Biochemist: The target is the bacterial endoribonuclease YbeY.

Target sequence: MEILIKNQQKIAKIYRRRIREIIKNIIQYLKVDEKTEISILFTDDKFIKSLNKKYRGINKSTDVLTFNLEEGDLIFPEVDKNKLLGDIVVSVETAQRQANNLNHNLEKELAILLIHGLLHLIGYDHEEDRDNKIMQVKENEILDTFDL

Starting minibinder: SNRYLGFFRPVLNFQLDEALKKISGASAEILFVEIMIKYFESFAEEDDDDEENKTFVAEALAELREELRRLQQ

Computed backbone of the complex, before any changes:
């Protein structure tokens, strides 16, 4: 499994080995194909706001954005779509504020956001409040498997 | 088919669109590969506790530089 992690911010230290462990555990719990490839971008509010505006029409920062392979502009050579799950973009700035507000450390908050992003990429749908509750239960189940 | 072209696609497409506004006559494919090379080169500037990224980045750069050479003939 290829998990490519890019850190584009200096608000907090990102421990890529630990993040990779977290993602591998989520993928294993969800029984996703181990040949799956994913990219993670850790950024700030300014950059994630620009992505949210470009791709969602929302001129506002957010904690996490996910992009499956079908959402990209396809002016490039075809890529092997069989393995690439997609991209997860996290604002560490927002994650830090959420961790502080919820009285837990940044690592736990990043795990919550990564679980959320991965559930989205595998096709969990957020159409209504009921789906949000089901997803939140699933997120808590996965989170409880970590020593956080 | 270069498997590295799919990673961070929305981020790199954002950068490509901004670059295309400033440069007339450029091949979008060449410009995208150049943007990707610079993006992967920027991994060397990070505090890195992960050997897996270093190997992947080195392989990606080698293949992207070869692709750039092929496109420029």
């Amino acid at each position: 499994m290829e998990i490519l992690i890019k850190n584009q911010q200096k608000i907090a230290k990102i421990y890529r080995r630990r993040i990779r462990e977290i993602i591998k555990n989520i993928i294993q719990y969800l029984k996703v194909d181990e040949k799956t490839e994913i990219s993670i971008l850790f950024t700030d509010d300014k950059f994630i706001k620009s992505l949210n505006k470009k791709y969602r029409g929302i001129n506002k920062s957010t904690d996490v954005l996910t992009f499956n392979l079908e959402e990209g502009d396809l002016i490039f050579p075809e890529v092997d779509k069989n393995k690439l799950l997609g991209d997860i973009v996290v604002s560490v700035e927002t994650a830090q504020r959420q961790a502080n507000n919820l009285n837990h450390n940044l690592e736990k908050e990043l795990a919550i956001l990564l679980i959320h992003g991965l559930l989205h990429l595998i096709g969990y749908d957020h159409e209504e409040d009921r789906d949000n509750k089901i997803m939140q239960v699933k997120e808590n189940e996965i989170l409880d498997t970590f020593d956080l | 088919s270069n498997r590295y072209l799919g990673f961070f696609r929305p981020v790199l497409n954002f950068q490509l669109d901004e670059a295309l506004k400033k440069i007339s006559g450029a091949s979008a494919e060449i410009l995208f590969v150049e943007i990707m090379i610079k993006y992967f080169e920027s991994f060397a500037e990070e505090d890195d506790d992960d050997e897996e990224n270093k190997t992947f980045v080195a392989e990606a750069l080698a293949e992207l530089r070869e692709e750039l050479r092929r496109l420029q003939q």

Structural biologist: Every structure and outcome we discuss is a model's prediction, and none comes from an experiment.

Biochemist: The first trial changes the binder's F to S at position 8 and D to E at position 49. What do the original residues touch, and what happens?

Structural biologist: Both sit in loops. F8 rests against target L4, K6, S39 and L41, with a backbone hydrogen bond to D87, while D49 only grazes target Y15, R16 and R17. Predicted affinity falls. The variant cannot be placed reliably, so its contacts are unknown. Serine probably leaves the ring's space unfilled, though the mutations are not tested apart.

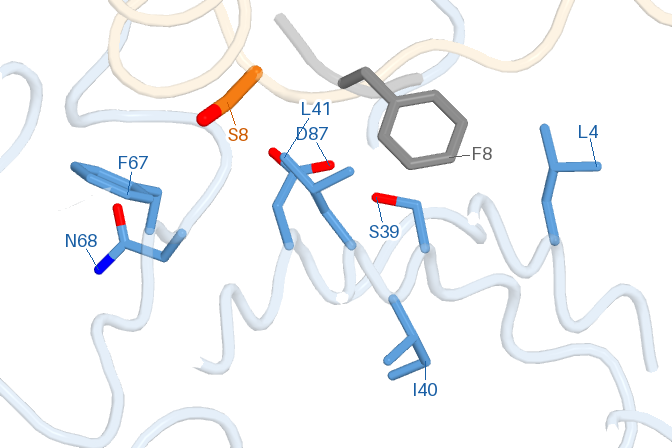
F to S at binder position 8, overlaid on the earlier pose, with the old side chain gray, the new one orange, and target residues including L4, S39, L41 and D87 blue. These views use one predicted model apiece and draw its polar contacts as dashes; only those that persist from model to model count as bonds in the text.

Biochemist: What about F to V at position 40 and F to I at position 56?

Structural biologist: F40, in the binder's second helix, touches target L4, and F56, in the third, touches target E2 and L4. The predicted effect is strongly negative. No trustworthy pose emerges. Both replacements are smaller and beta-branched, so they may cover L4 poorly or destabilize their helices.

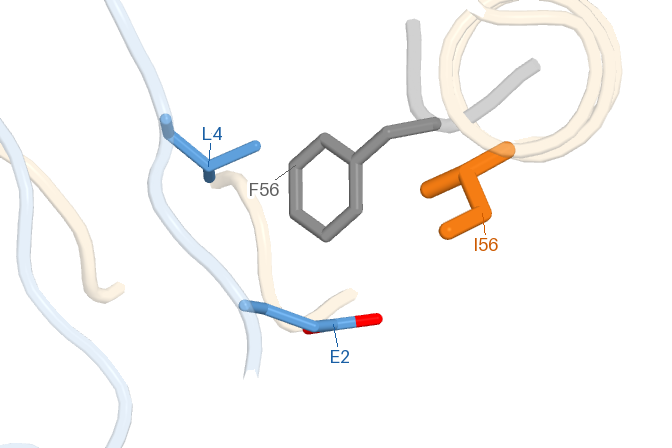
F to I at binder position 56, with target E2 and L4.

Biochemist: And F to E at position 8, alone?

Structural biologist: This again replaces the ring lying against target L4, K6, S39 and L41. Predicted affinity falls sharply. The bound arrangement is uncertain, but burying a charge beside leucines is likely costly, even with a lysine nearby.

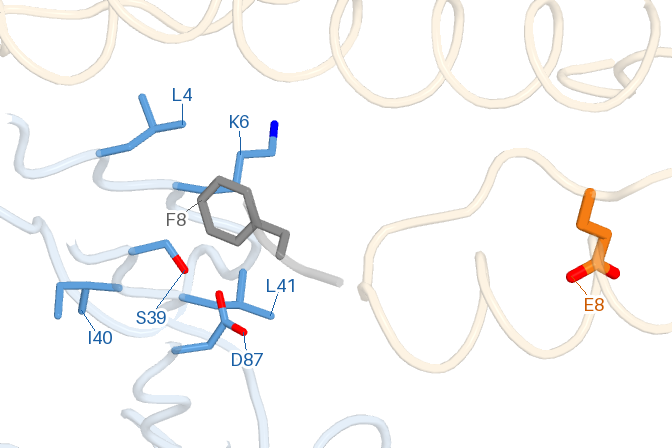
F to E at binder position 8, overlaid on the earlier pose, with target L4, K6, S39, L41 and D87.

Biochemist: Next come F to W at position 43 and D to Q at position 48.

Structural biologist: F43, in the second helix, contacts target I5 and K6, and loop residue D48 forms a salt bridge with target R16. The predicted effect is negative. There is no dependable pose to inspect. Glutamine cannot keep the charge pairing, and tryptophan may be too bulky; either could be responsible.

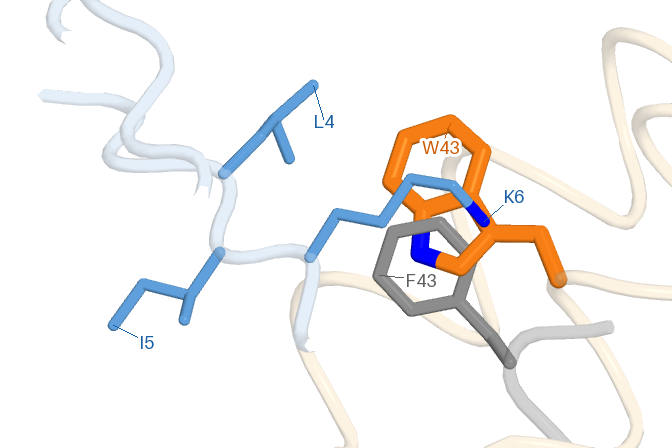
F to W at binder position 43, with target L4, I5 and K6.

Biochemist: How do F to D at position 14 and S to E at position 42 fare?

Structural biologist: F14, in the first helix, lies against target F47, S50, L51 and K54. S42, in the second, hydrogen-bonds to target K6. Predicted affinity is about unchanged, so the starting design remains the current lead. D14 keeps only target K54, now with a salt bridge, and E42 has no stable partner. That bridge and another from binder R3 to target E2 may offset the losses.

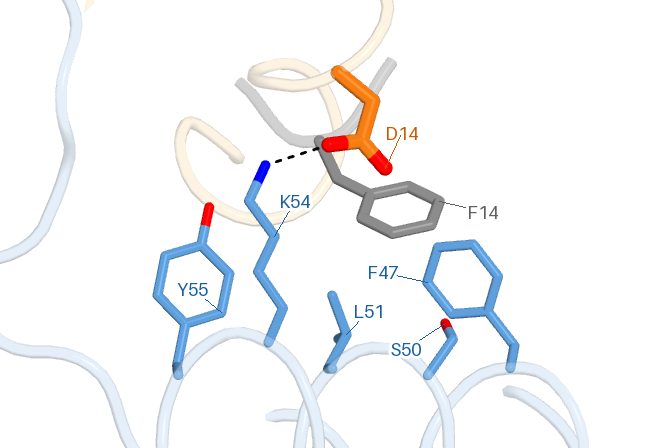
F to D at binder position 14, with target F47, S50, L51 and K54.

Biochemist: Suppose F goes to I at position 8, and S to A at position 42?

Structural biologist: F8 occupies the patch around target L4 and L41, and both it and S42 touch target K6. Here predicted affinity falls steeply, and the binder's placement is unresolved. Since the previous trial tolerates losing the serine, I suspect the missing ring more, without being able to isolate it.

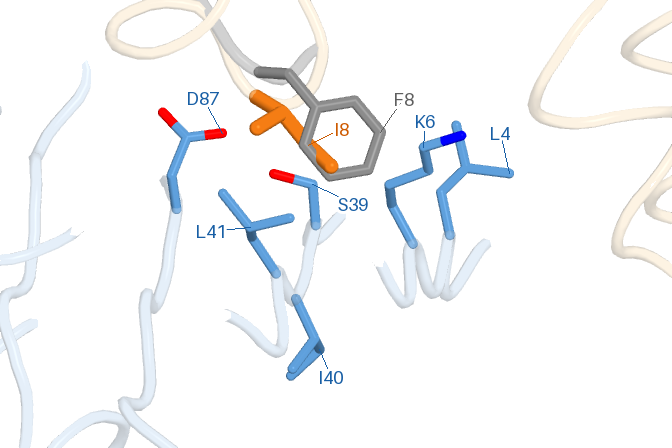
F to I at binder position 8, with target L4, K6, S39, L41 and D87.

Biochemist: What follows from D to N at position 47 and F to L at position 56?

Structural biologist: Loop residue D47 forms a salt bridge with target K13, and F56 covers target E2 and L4. The predicted effect is roughly neutral, and neither mutation is kept. N47 loses the bridge, while L56 retains the ring's partners. Position 56 apparently need not be aromatic.

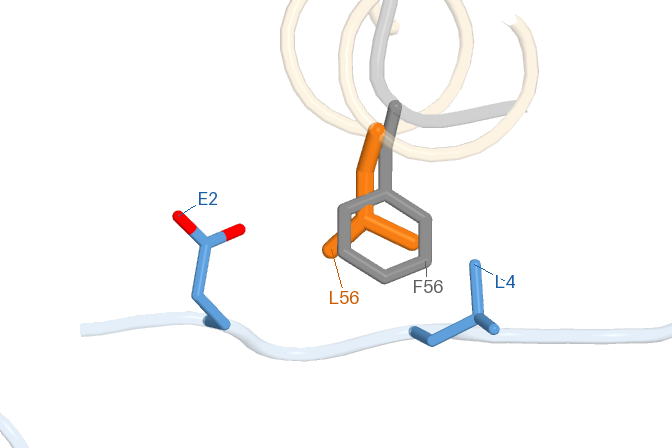
F to L at binder position 56, with target E2 and L4.

Biochemist: Now F to L at position 7 and F to Y at position 14?

Structural biologist: F7, in the opening loop, touches target L4, E37 and L84, and F14 meets the target helix carrying F47, S50, L51 and K54. Predicted affinity rises, making this the current lead. L7 keeps target L4 and L84 and trades E37 for I38 and S39. Y14 keeps its neighbors and adds a hydrogen bond to target S50. Leucine may fit the strand better, and tyrosine offers a hydroxyl without sacrificing the ring; either could bring the gain.

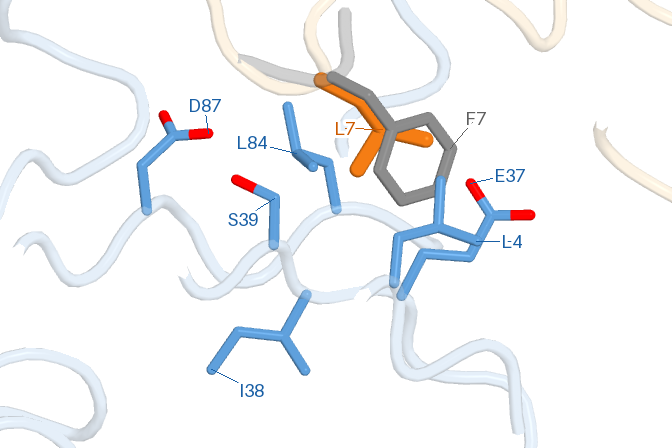
F to L at binder position 7, with target L4, E37, I38, S39 and L84.

Biochemist: On that background, what does F to M at position 56 do?

Structural biologist: F56 still lies against target E2 and L4. The predicted effect is positive, and the mutation is carried forward. M56 holds those contacts and also reaches target I3, perhaps because a flexible chain follows the strand better than a rigid ring. Elsewhere, binder Y4 gains hydrogen bonds to target E2 and E37, which may contribute.

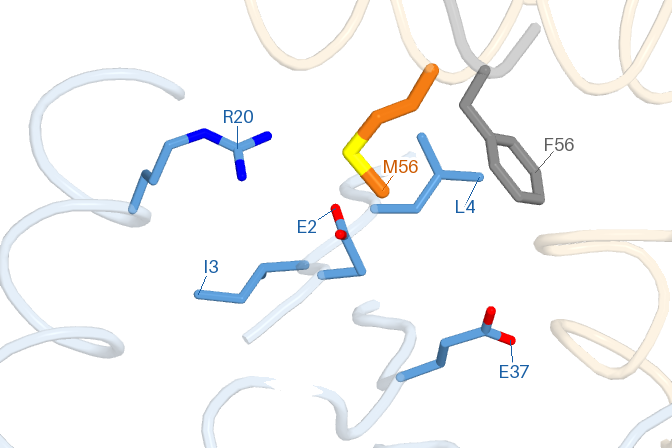
F to M at binder position 56, with target E2, I3 and L4.

Biochemist: What of F to I at position 8 together with F to W at position 43?

Structural biologist: In the current lead, F8 touches target L4, K6, S39 and D87, and F43 touches target L4 and K6. Predicted affinity falls a long way. Yet I8 keeps those partners and adds target L41, while W43 adds a hydrogen bond to the backbone of target I5. The local contacts don't explain the result, although binder Y4 does lose its hold on target E2 and E37.

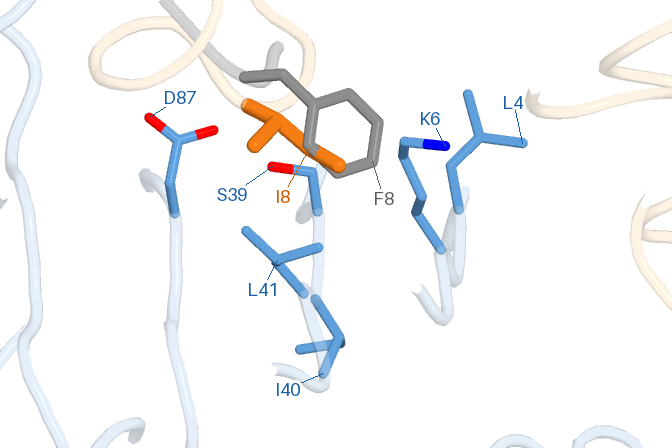
F to I at binder position 8, with target L4, K6, S39, L41 and D87.

Biochemist: How about N to D at position 2 and F to V at position 32?

Structural biologist: N2, in the opening loop, hydrogen-bonds to the backbone of target E78. F32, in the second helix, leans on target F76. There is a large negative predicted effect. Both replacements merely brush that target loop. Aspartate lacks the amide's hydrogen-bond donor and brings a like charge toward E78, while valine is probably too short to cover F76.

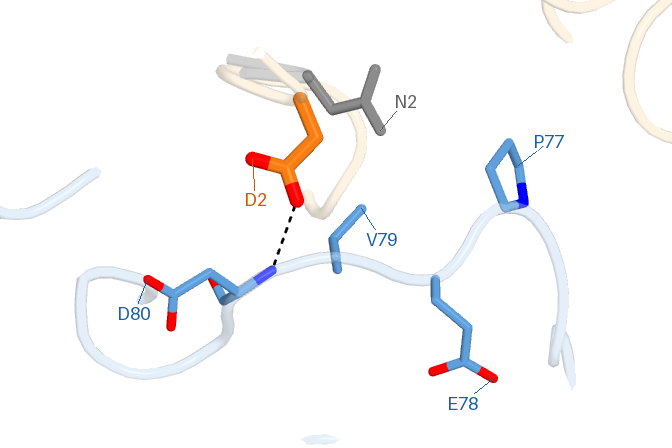
N to D at binder position 2, with target P77, E78, V79 and D80.

Biochemist: And Q to L at position 15 with Y to F at position 39?

Structural biologist: Q15, in the first helix, has no lasting contact with the target, and Y39, in the second, lies along target K6. Predicted affinity rises, and both mutations join the current lead. L15 now meets target F47, F39 stays on target K6, and binder F8 gains target I40 and L41. Extra hydrophobic burial is a plausible reason, though each mutation's share is unknown.

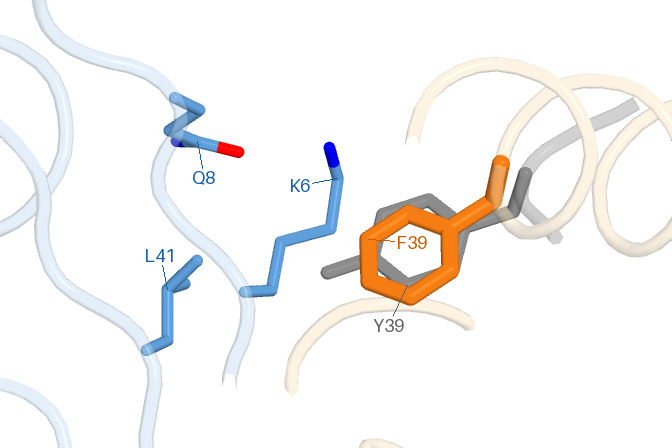
Y to F at binder position 39, with target K6, Q8 and L41.

Biochemist: What happens with D to Y at position 17 and D to A at position 47?

Structural biologist: D17, in the first helix, makes a salt bridge with target K54, whereas D47 now scarcely reaches target K13. The predicted effect is heavily negative. Y17 touches K54 without pairing charges, and A47 has no consistent contact. The lost bridge seems the likelier cause, but both mutations remove an acid near a target lysine.

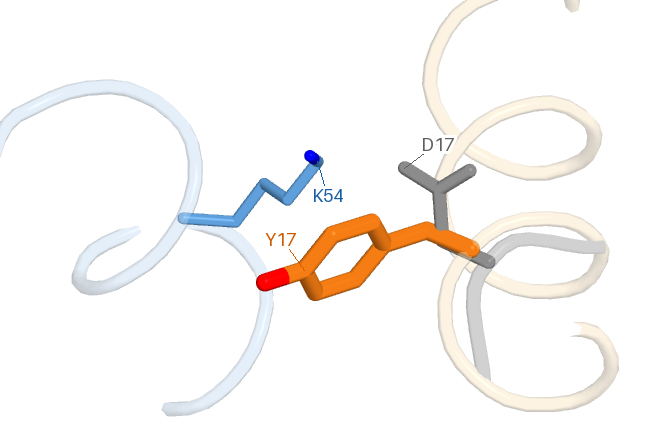
D to Y at binder position 17, with target K54.

Biochemist: Then L to M at position 7 and D to N at position 48?

Structural biologist: L7 nestles among target L4, E37, I38, S39 and L84, and D48 has its salt bridge with target R16. Predicted affinity falls. M7 picks up target E2 but loses I38 and L84, and N48 stays beside R16 without the bridge. A poorer fit, weaker charge attraction or both could account for it.

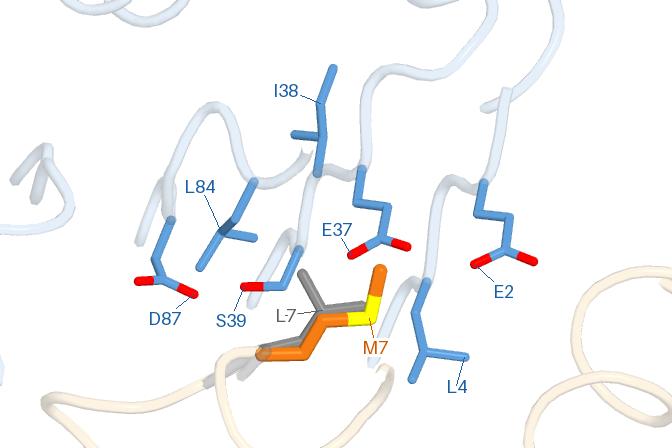
L to M at binder position 7, with target E2, L4, E37, I38, S39 and L84.

Biochemist: What do F to P at position 39 and L to M at position 71 give?

Structural biologist: F39 contacts target K6, and L71, in the third helix, contacts target F76. The result is a large fall in predicted affinity. P39 hardly reaches K6, and M71 has no stable target contact. Proline also lacks the backbone hydrogen-bond donor a helix uses, so it may distort the second helix.

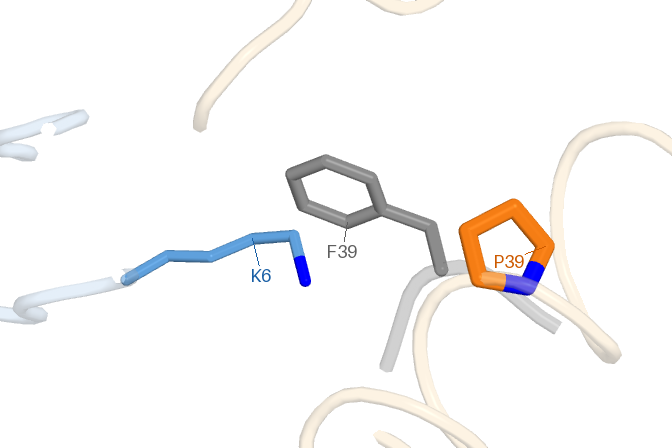
F to P at binder position 39, with target K6.

Biochemist: And E to K at position 29 with R to A at position 69?

Structural biologist: E29, in the second helix, touches target F76, while R69, in the third, has no regular target partner. The predicted effect is negative. K29 still touches F76 and A69 remains unengaged, so these contacts offer no clear explanation. The cause may be indirect, since binder R9 and F32 lose contacts with target P77.

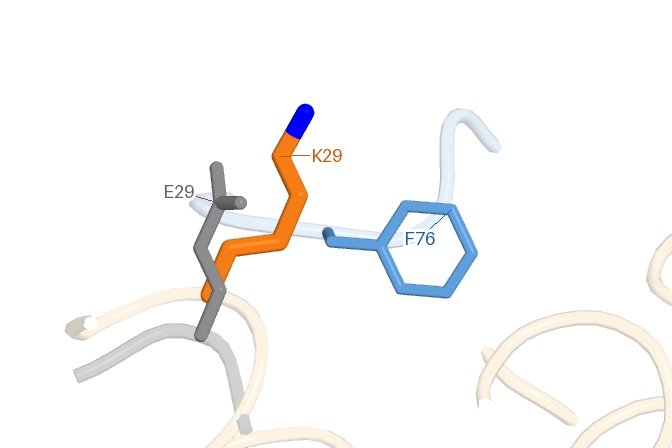
E to K at binder position 29, with target F76.

Biochemist: Which design comes out best overall?

Structural biologist: The one carrying F to L at position 7, F to Y at position 14, Q to L at position 15, Y to F at position 39 and F to M at position 56. Its predicted affinity is far above the starting design's, and its interface is modelled with confidence.

Final sequence: SNRYLGLFRPVLNYLLDEALKKISGASAEILFVEIMIKFFESFAEEDDDDEENKTMVAEALAELREELRRLQQ

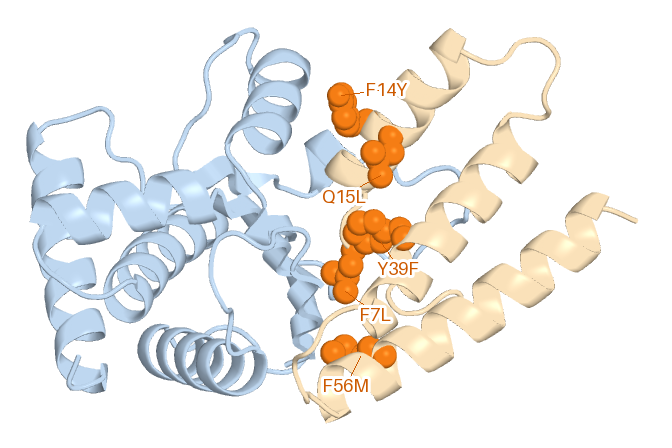
The whole final complex, with the target pale blue, the binder pale orange, and side chains that differ from the start as orange spheres.

Biochemist: So what does this target want from a binder?

Structural biologist: The predictions favor well-fitted hydrophobic side chains over the target strands around L4, K6 and S39: leucine at binder position 7, phenylalanine at 8 and methionine at 56, alongside phenylalanines at 39, 40 and 43. Against the target helix from F47 to K54, they favor tyrosine at 14, leucine at 15 and aspartate at 17. Binder F32 and L71 cover target F76, and binder N2 holds the backbone of target E78. Acids at binder positions 46, 48, 49, 50 and 52 complement the target's basic K6, R16, R17, R20 and K24.

The predictions argue most consistently against replacing binder F8. They also disfavor designs with beta-branched residues at 32, 40 and 56, tryptophan at 43, proline at 39, aspartate at 2, lysine at 29, or no acid at 17 or 48. Those mutations all come in pairs, so each individual warning is tentative.